A binder for this site on the S24/S26 family peptidase from Erysipelotrichales had to reconcile different kinds of chemistry: strand edges with backbone groups available for hydrogen bonding, and an adjoining helical face where hydrophobic side chains lay among charged ones. Nothing was measured in the lab; all structures and effects came from computational prediction.

Target sequence: MGINTEQTKTIQIPEVTRRRIVDIHTYLPVLIDIIKSGKDVSVTVTGSSMAPFLAHLRDSIIVSPPPRQFHRGDMVFFQRQDGSYVMHRIHHLKEGKLYLVGDNQTEIEGPIDPEQVFGIVRKVIRNGKLLQKGDFWWDFFEKAWIRIVPLRPAAVKAVSIVYKLRNRQKR

Starting binder sequence: DKKNKLIIDEDPVYQFSYKIIFRLLKRFKKYAKSGKLNILIMAFEKDKDYPTKFQIKDEKSLEKAEKYIKKNKKKFGDNSFKIKI

Structure prediction before any mutation:
């Protein structure tokens, strides 16, 4: 009786029963080939380049096969010319090339060839909740945050001040 | 936060046809050379209740799986193979 009701209410969050820490240069090529075969792959976020949307070790991303067309705001996984693997958000497209920036950054990286992209993030597990297009914070970072790159340091500082004021009031 | 680490959410099961699994095994051969790979391939023959399991750790274990799958091609369908990372 109660088991089915609880499962119905929590249906959108993928269960993660175990995590494996592996060598990225050995395992990511395997995962890339699986993604390119048409499968979605879930990995835990590491690093801070997609903060404040995604947090190190707190959140997971669900990586899907890359689409034929990319748009501003898409989160994509790509390999740089030096072989490093990076997840950033598309800032703009120009002459068939991609220009990207991490949510925590202000320096735009490009040109990046679309063929260097091996995956697109269509869903995330953010603070324990599944988010995708149509959810408020997904849409905010996809549509608004990407457009205010030079103002990001000020915006982050303002949020920090508000958070500190709220914590004082709770005392 | 180390550049050389990836954290995989365990227990997704990826299903494949025999054609796709062959293509993946050929590509995995170069990744297996490091000796750091450890993945499970399960092959489900249509007339058996249990899979043949291959723990892929190196080129030898991968070649063993490749030979078995090739030899038994007619026993497999569109969803006969699972990969567990």
């Amino acid at each position: 009786m109660g088991i089915n009701t609880e499962q119905t209410k929590t249906i959108q969050i993928p269960e993660v029963t175990r995590r494996r820490i592996v060598d990225i240069h050995t395992y990511l090529p395997v995962l890339i080939d699986i993604i390119k075969s048409g499968k979605d792959v879930s990995v835990t976020v590491t690093g801070s380049s997609m903060a404040p949307f995604l947090a190190h070790l707190r959140d997971s991303i669900i990586v899907s096969p890359p689409p034929r067309q990319f748009h501003r705001g898409d989160m994509v996984f790509f390999q740089r010319q030096d072989g490093s693997y990076v997840m950033h958000r598309i800032h703009h497209l120009k002459e068939g090339k991609l220009y990207l920036v991490g949510d925590n950054q202000t320096e735009i990286e490009g040109p990046i060839d679309p063929e260097q992209v091996f995956g697109i993030v269509r869903k995330v597990i953010r603070n324990g909740k599944l988010l995708q297009k149509g959810d408020f914070w997904w849409d905010f970072f996809e549509k608004a945050w990407i457009r205010i790159v030079p103002l990001r340091p000020a915006a982050v500082k303002a949020v920090s001040i508000v958070y500190k004021l709220r914590n004082r009031q709770k005392r | 936060d180390k550049k050389n680490k990836l954290i995989i959410d365990e227990d997704p099961v990826y299903q494949f046809s025999y054609k796709i699994i062959f293509r993946l095994l050929k590509r995995f051969k170069k990744y297996a050379k490091s000796g750091k790979l450890n993945i499970l391939i399960m092959a489900f023959e249509k007339d058996k209740d249990y899979p043949t399991k291959f723990q892929i750790k190196d080129e030898k274990s991968l070649e063993k799986a490749e030979k078995y799958i090739k030899k038994n091609k007619k026993k497999f369908g569109d969803n006969s193979f699972k990969i567990k990372i």

This 85-residue minibinder ran its first strand between the target strands carrying Val22 and Thr44, while its first helix and C-terminus met the target's helical face. Each mutant was made from, and compared with, the best design so far.

The first mutant, p.Tyr31Phe, altered a first-helix tyrosine that lay against target Pro29, Val30 and Asp33 and hydrogen-bonded to that aspartate. The modelled interface deteriorated sharply. The binder could not be placed reliably, leaving no new contacts to inspect, but the position may have needed a polar tip on its side chain.

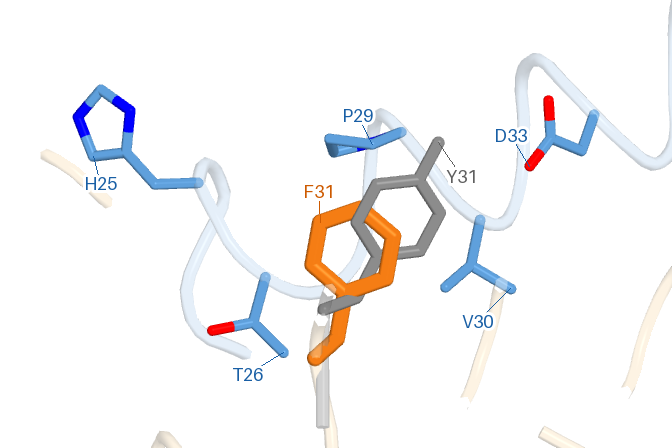
The p.Tyr31Phe edit near target Pro29, Val30 and Asp33, with the old side chain gray, the new one orange and target residues blue. Here and below, any dashes link polar atoms that lie close in one sampled model; the text follows the consensus of the predictions, so the two can differ.

In the first strand, p.Leu6Arg replaced a leucine that paired its backbone with target Val22 and nestled among target Val22, Ile24, Tyr27, Leu28 and Val43. The predicted effect was strongly negative. No dependable pose emerged, probably because this hydrophobic pocket offered nothing to compensate a buried charge.

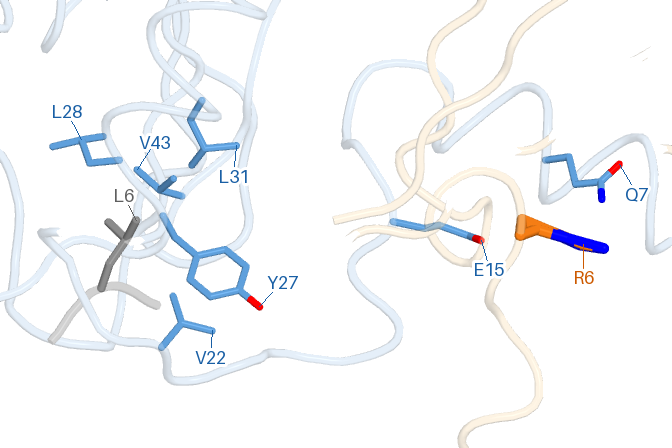
The p.Leu6Arg mutant laid onto the earlier pose, with target Val22, Tyr27, Leu28 and Val43.

At the C-terminus, p.Ile85Gln changed a residue whose side chain touched target Tyr27, Leu31 and Ile34 and whose backbone bonded to target Arg20. A large deterioration of the modelled interface followed, and the binder's placement became uncertain. An amide was presumably a poor cover for that nonpolar patch.

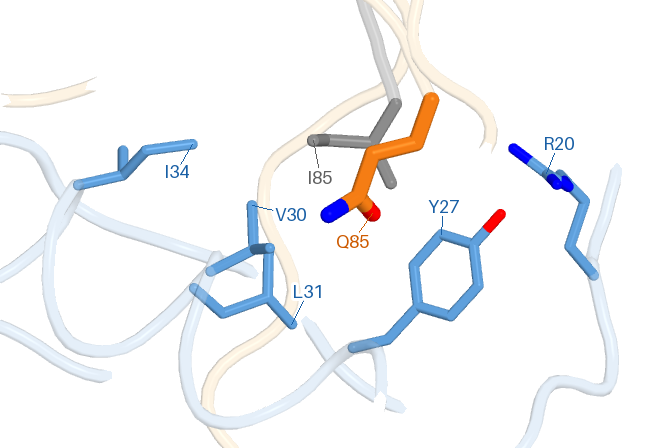
The p.Ile85Gln mutant superposed on the earlier pose, beside target Tyr27, Leu31 and Ile34.

The edit p.Asp9Phe removed a first-strand aspartate that contacted target Val16 and hydrogen-bonded to target Ser42 and Thr44. Its predicted effect was very negative, with no trustworthy pose. A bulky ring may have been hard to accommodate beside those small hydroxyl-bearing residues.

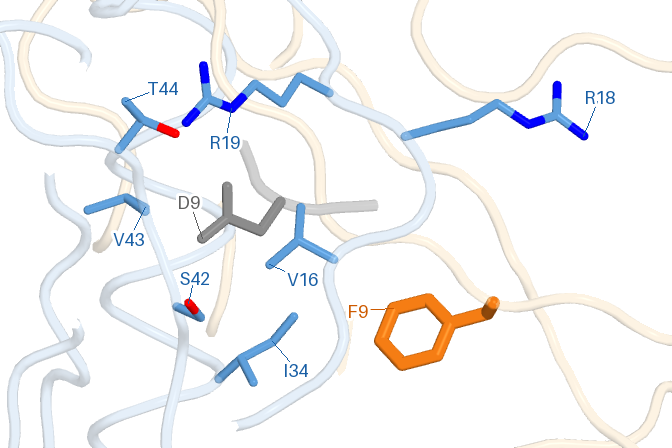
The p.Asp9Phe mutant laid onto the earlier pose, near target Val16, Ser42 and Thr44.

In the second strand, p.Tyr14Phe took the hydroxyl off a ring resting on target Ile34 and Val41. The modelled interface improved, and the edit was carried forward. Phenylalanine kept those neighbours and added target Lys39; elsewhere, binder Leu37 reached target Val30 and binder Lys36 left target Asp23. A wholly nonpolar ring likely suited the branched side chains and the lysine's hydrocarbon stem.

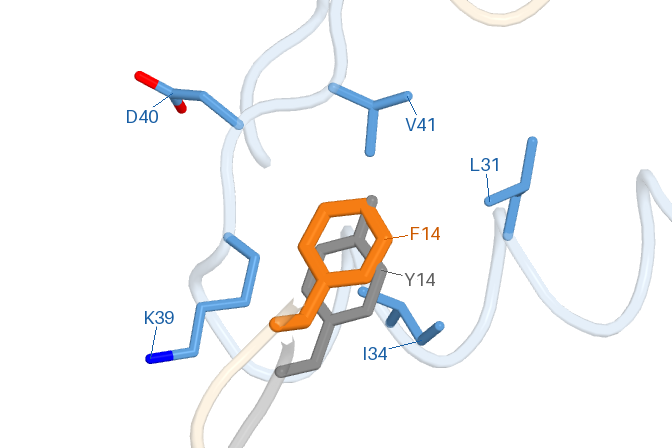
The p.Tyr14Phe edit among target Ile34, Lys39 and Val41.

Next came p.Asp9Pro. In the Phe14 design, binder Asp9 paired backbone to backbone with target Ser42, touched target Val43, and hydrogen-bonded to target Ser42, Thr44 and Ser60. The predicted effect was heavily negative. Proline merely rested on Ser42, and binder Ile8 lost target Leu31. Having neither a backbone NH nor a carboxylate, proline could not maintain a polar network on which this design apparently relied.

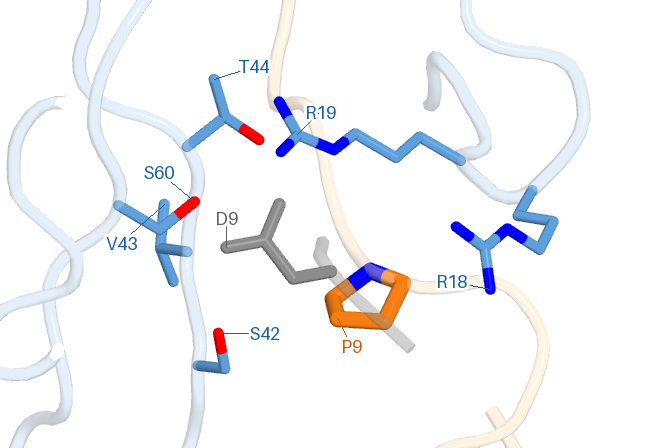
The p.Asp9Pro edit beside target Ser42, Thr44 and Ser60.

With p.Leu24Phe, a first-helix leucine touching target Asp33 became aromatic. The modelled interface deteriorated greatly. The ring kept Asp33 and reached target Ile34, but, despite some gains elsewhere, binder Leu37 lost target Tyr27 and Val30, and binder Ile39 also lost Tyr27. The extra bulk may have shifted the helix at the expense of the following loop.

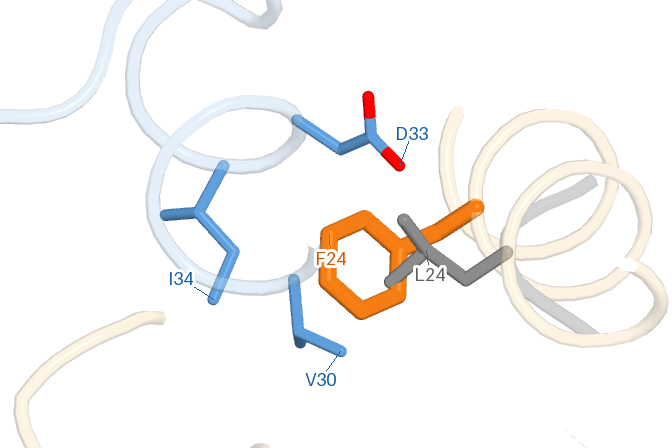
The p.Leu24Phe edit facing target Val30, Asp33 and Ile34.

The edit p.Tyr31Phe was then made in the Phe14 design, where the tyrosine still touched target Pro29 and Val30 and bonded to target Asp33. The predicted effect was again strongly negative. This time a pose could be read: the ring retained Pro29 and Val30 but lost Asp33 entirely, and binder Leu37 slipped off Val30. A purely hydrophobic group seemed ill suited to this partly polar spot.

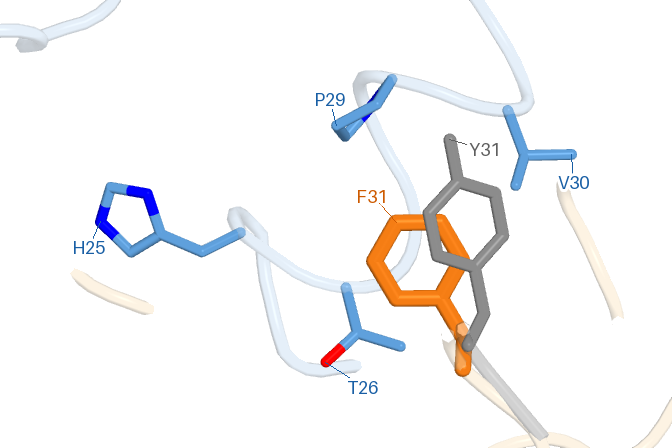
The p.Tyr31Phe edit near target Pro29 and Val30, with the old binder laid onto the new pose.

Further along that helix, p.Ser34Glu replaced a serine that only grazed target Thr26. The modelled interface deteriorated badly. Glutamate found no lasting partner, binder Leu37 lost target Tyr27 and Val30, and binder Asn38 lost its backbone bond to target Arg20. The longer, charged side chain probably unsettled the adjacent loop.

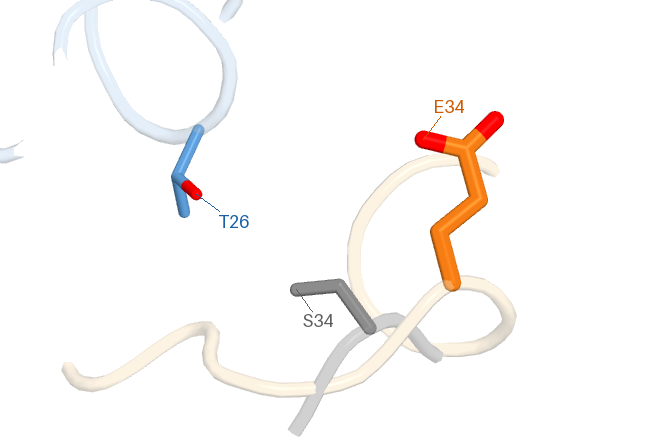
The p.Ser34Glu edit next to target Thr26.

The mutant p.Leu62Ile changed a second-helix residue with no persistent target contact. Its predicted effect was negative. Isoleucine also stayed clear of the target, and the scattered gains and losses elsewhere did not explain the result, although beta-branched residues are generally less comfortable in helices.

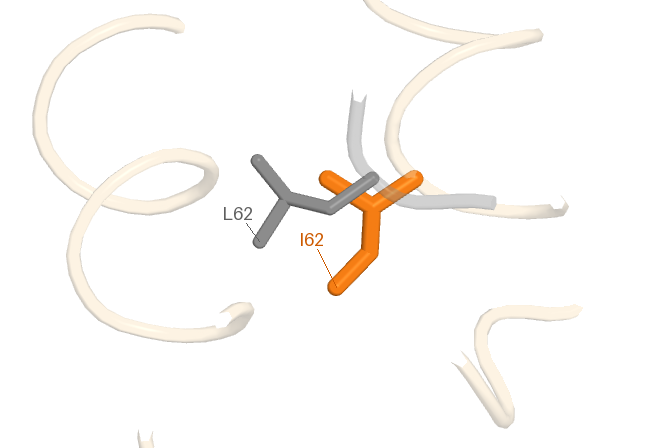
The p.Leu62Ile edit, with no target residue near enough to draw.

In the loop after the first helix, p.Asn38Trp replaced a residue making backbone hydrogen bonds to target Arg20 and Tyr27. The modelled interface suffered a large deterioration. Only the Tyr27 bond survived, and binder Ile39 no longer lay against that tyrosine. The large indole plausibly distorted a loop that had suited compact asparagine.

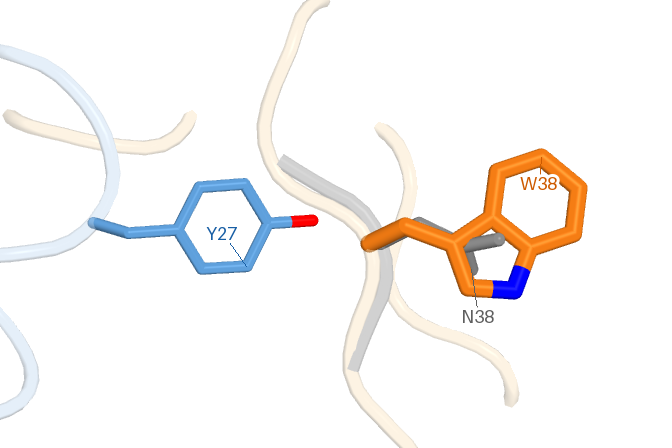
The p.Asn38Trp edit by target Tyr27, with the old binder superposed on the new pose.

Between the binder's first and second strands, p.Pro12Gln exchanged a loop proline that had no regular partner on the target. The predicted effect was positive, and Gln12 joined Phe14 in the best design so far. Glutamine touched target Ser42 and hydrogen-bonded to its backbone, while binder Asp9 gave up its own backbone pairing there. Binder Glu10 also gained a salt bridge to target Arg18. The new amide appeared to take over the job of satisfying that strand edge.

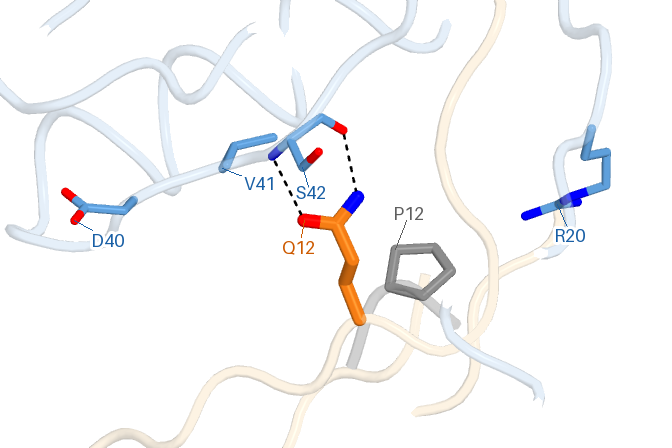
The p.Pro12Gln edit alongside target Asp40, Val41 and Ser42.

On this background, p.Tyr31Glu put an acid in place of the tyrosine that contacted target Pro29 and Val30 and bonded to target Asp33. The modelled interface was essentially unchanged, and the edit was not kept. Glutamate held Pro29 and Val30 without the Asp33 bond, and binder Arg27 gained contact with the same proline and valine. That bond was therefore dispensable here; polarity, or compensation by Arg27, may have distinguished glutamate from phenylalanine.

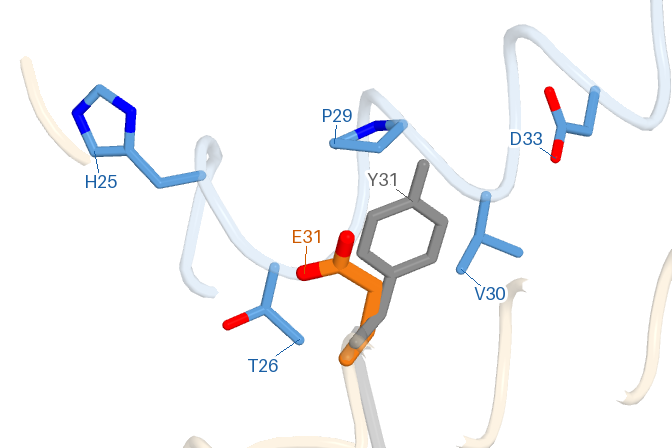
The p.Tyr31Glu edit near target Pro29, Val30 and Asp33.

The edit p.Asp9Pro returned with Gln12 present. Binder Asp9 now formed a salt bridge with target Arg19 and touched and hydrogen-bonded to target Ser42. The modelled interface improved, so Pro9 was retained. Proline again simply rested on Ser42, while binder Tyr31 regained packing against target Asp33. With Gln12 bonding to the Ser42 backbone, the missing NH probably cost little, and proline's rigidity could become an asset.

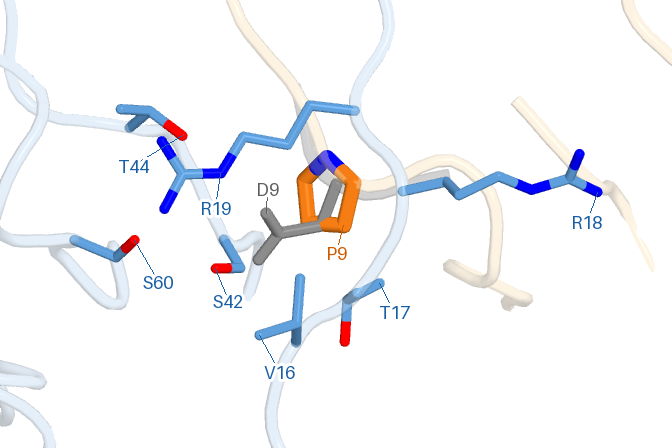
The p.Asp9Pro edit with target Arg19, Ser42 and Thr44.

In the second strand, p.Gln15Tyr altered a residue linked to target Lys39 by a backbone hydrogen bond. The predicted effect was neutral, and glutamine stayed. Tyrosine made the same bond, as might be expected of an interaction that did not use the binder's side chain.

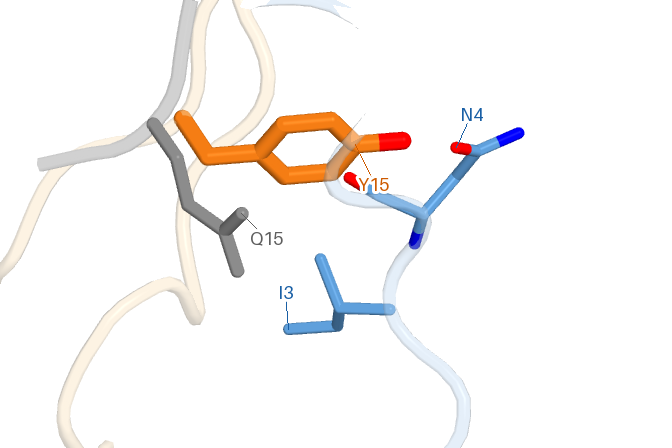
The p.Gln15Tyr edit with target Ile3 and Asn4.

With p.Leu6Phe, a ring replaced the first-strand leucine seated among target Val22, Ile24, Tyr27, Leu28 and Val43. The modelled interface deteriorated. Phenylalanine preserved the backbone pairing and reached target Leu31, but no longer packed against Val22 or Tyr27. Taken with the arginine mutant, this suggested a pocket selective for shape as well as hydrophobicity.

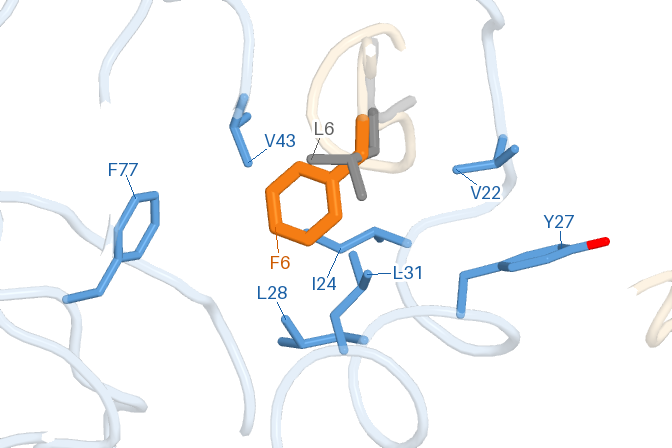
The p.Leu6Phe edit among target Val22, Tyr27, Leu28, Leu31 and Val43.

The best design overall carried p.Asp9Pro + p.Pro12Gln + p.Tyr14Phe, and its confidently modelled interface was greatly improved over the start.

Final binder sequence: DKKNKLIIPEDQVFQFSYKIIFRLLKRFKKYAKSGKLNILIMAFEKDKDYPTKFQIKDEKSLEKAEKYIKKNKKKFGDNSFKIKI

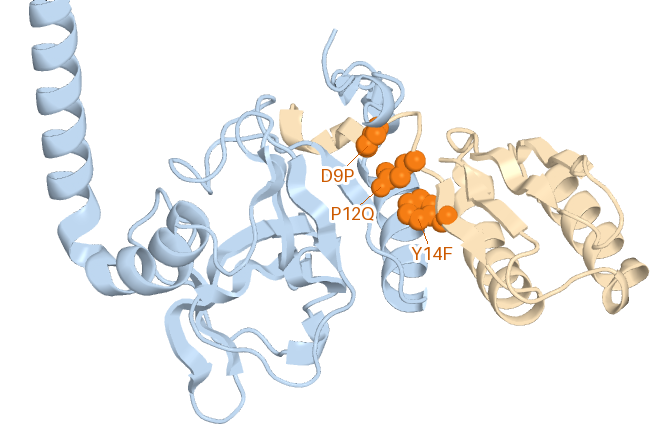
The final complex, with the target pale blue, the binder pale orange and the side chains that differ from the start as orange spheres.

The predictions favored a binder whose first strand paired with the backbone of target Arg20, Val22 and Thr44, supported by well-fitted hydrophobic side chains. On the binder, that meant leucine at position 6 for the pocket around target Val22 and Leu28, phenylalanine at 14 over target Ile34 and Val41, and isoleucine at 85 against target Tyr27 and Leu31. Polar groups had their own places: glutamine at binder position 12 for the backbone of target Ser42, and a polar-tipped residue at binder position 31, either tyrosine or, in the one background tried, glutamate. Proline at binder position 9 was favored only once Gln12 was present.

The predictions disfavored a charge or ring at binder position 6, an amide at 85, phenylalanine at 31, bulky aromatics at 9, 24 and 38, glutamate at 34 and isoleucine at 62. Several of these edits loosened the binder's loop around Leu37 from the target helix, so a new contact seemed worth having only when weighed against what it displaced.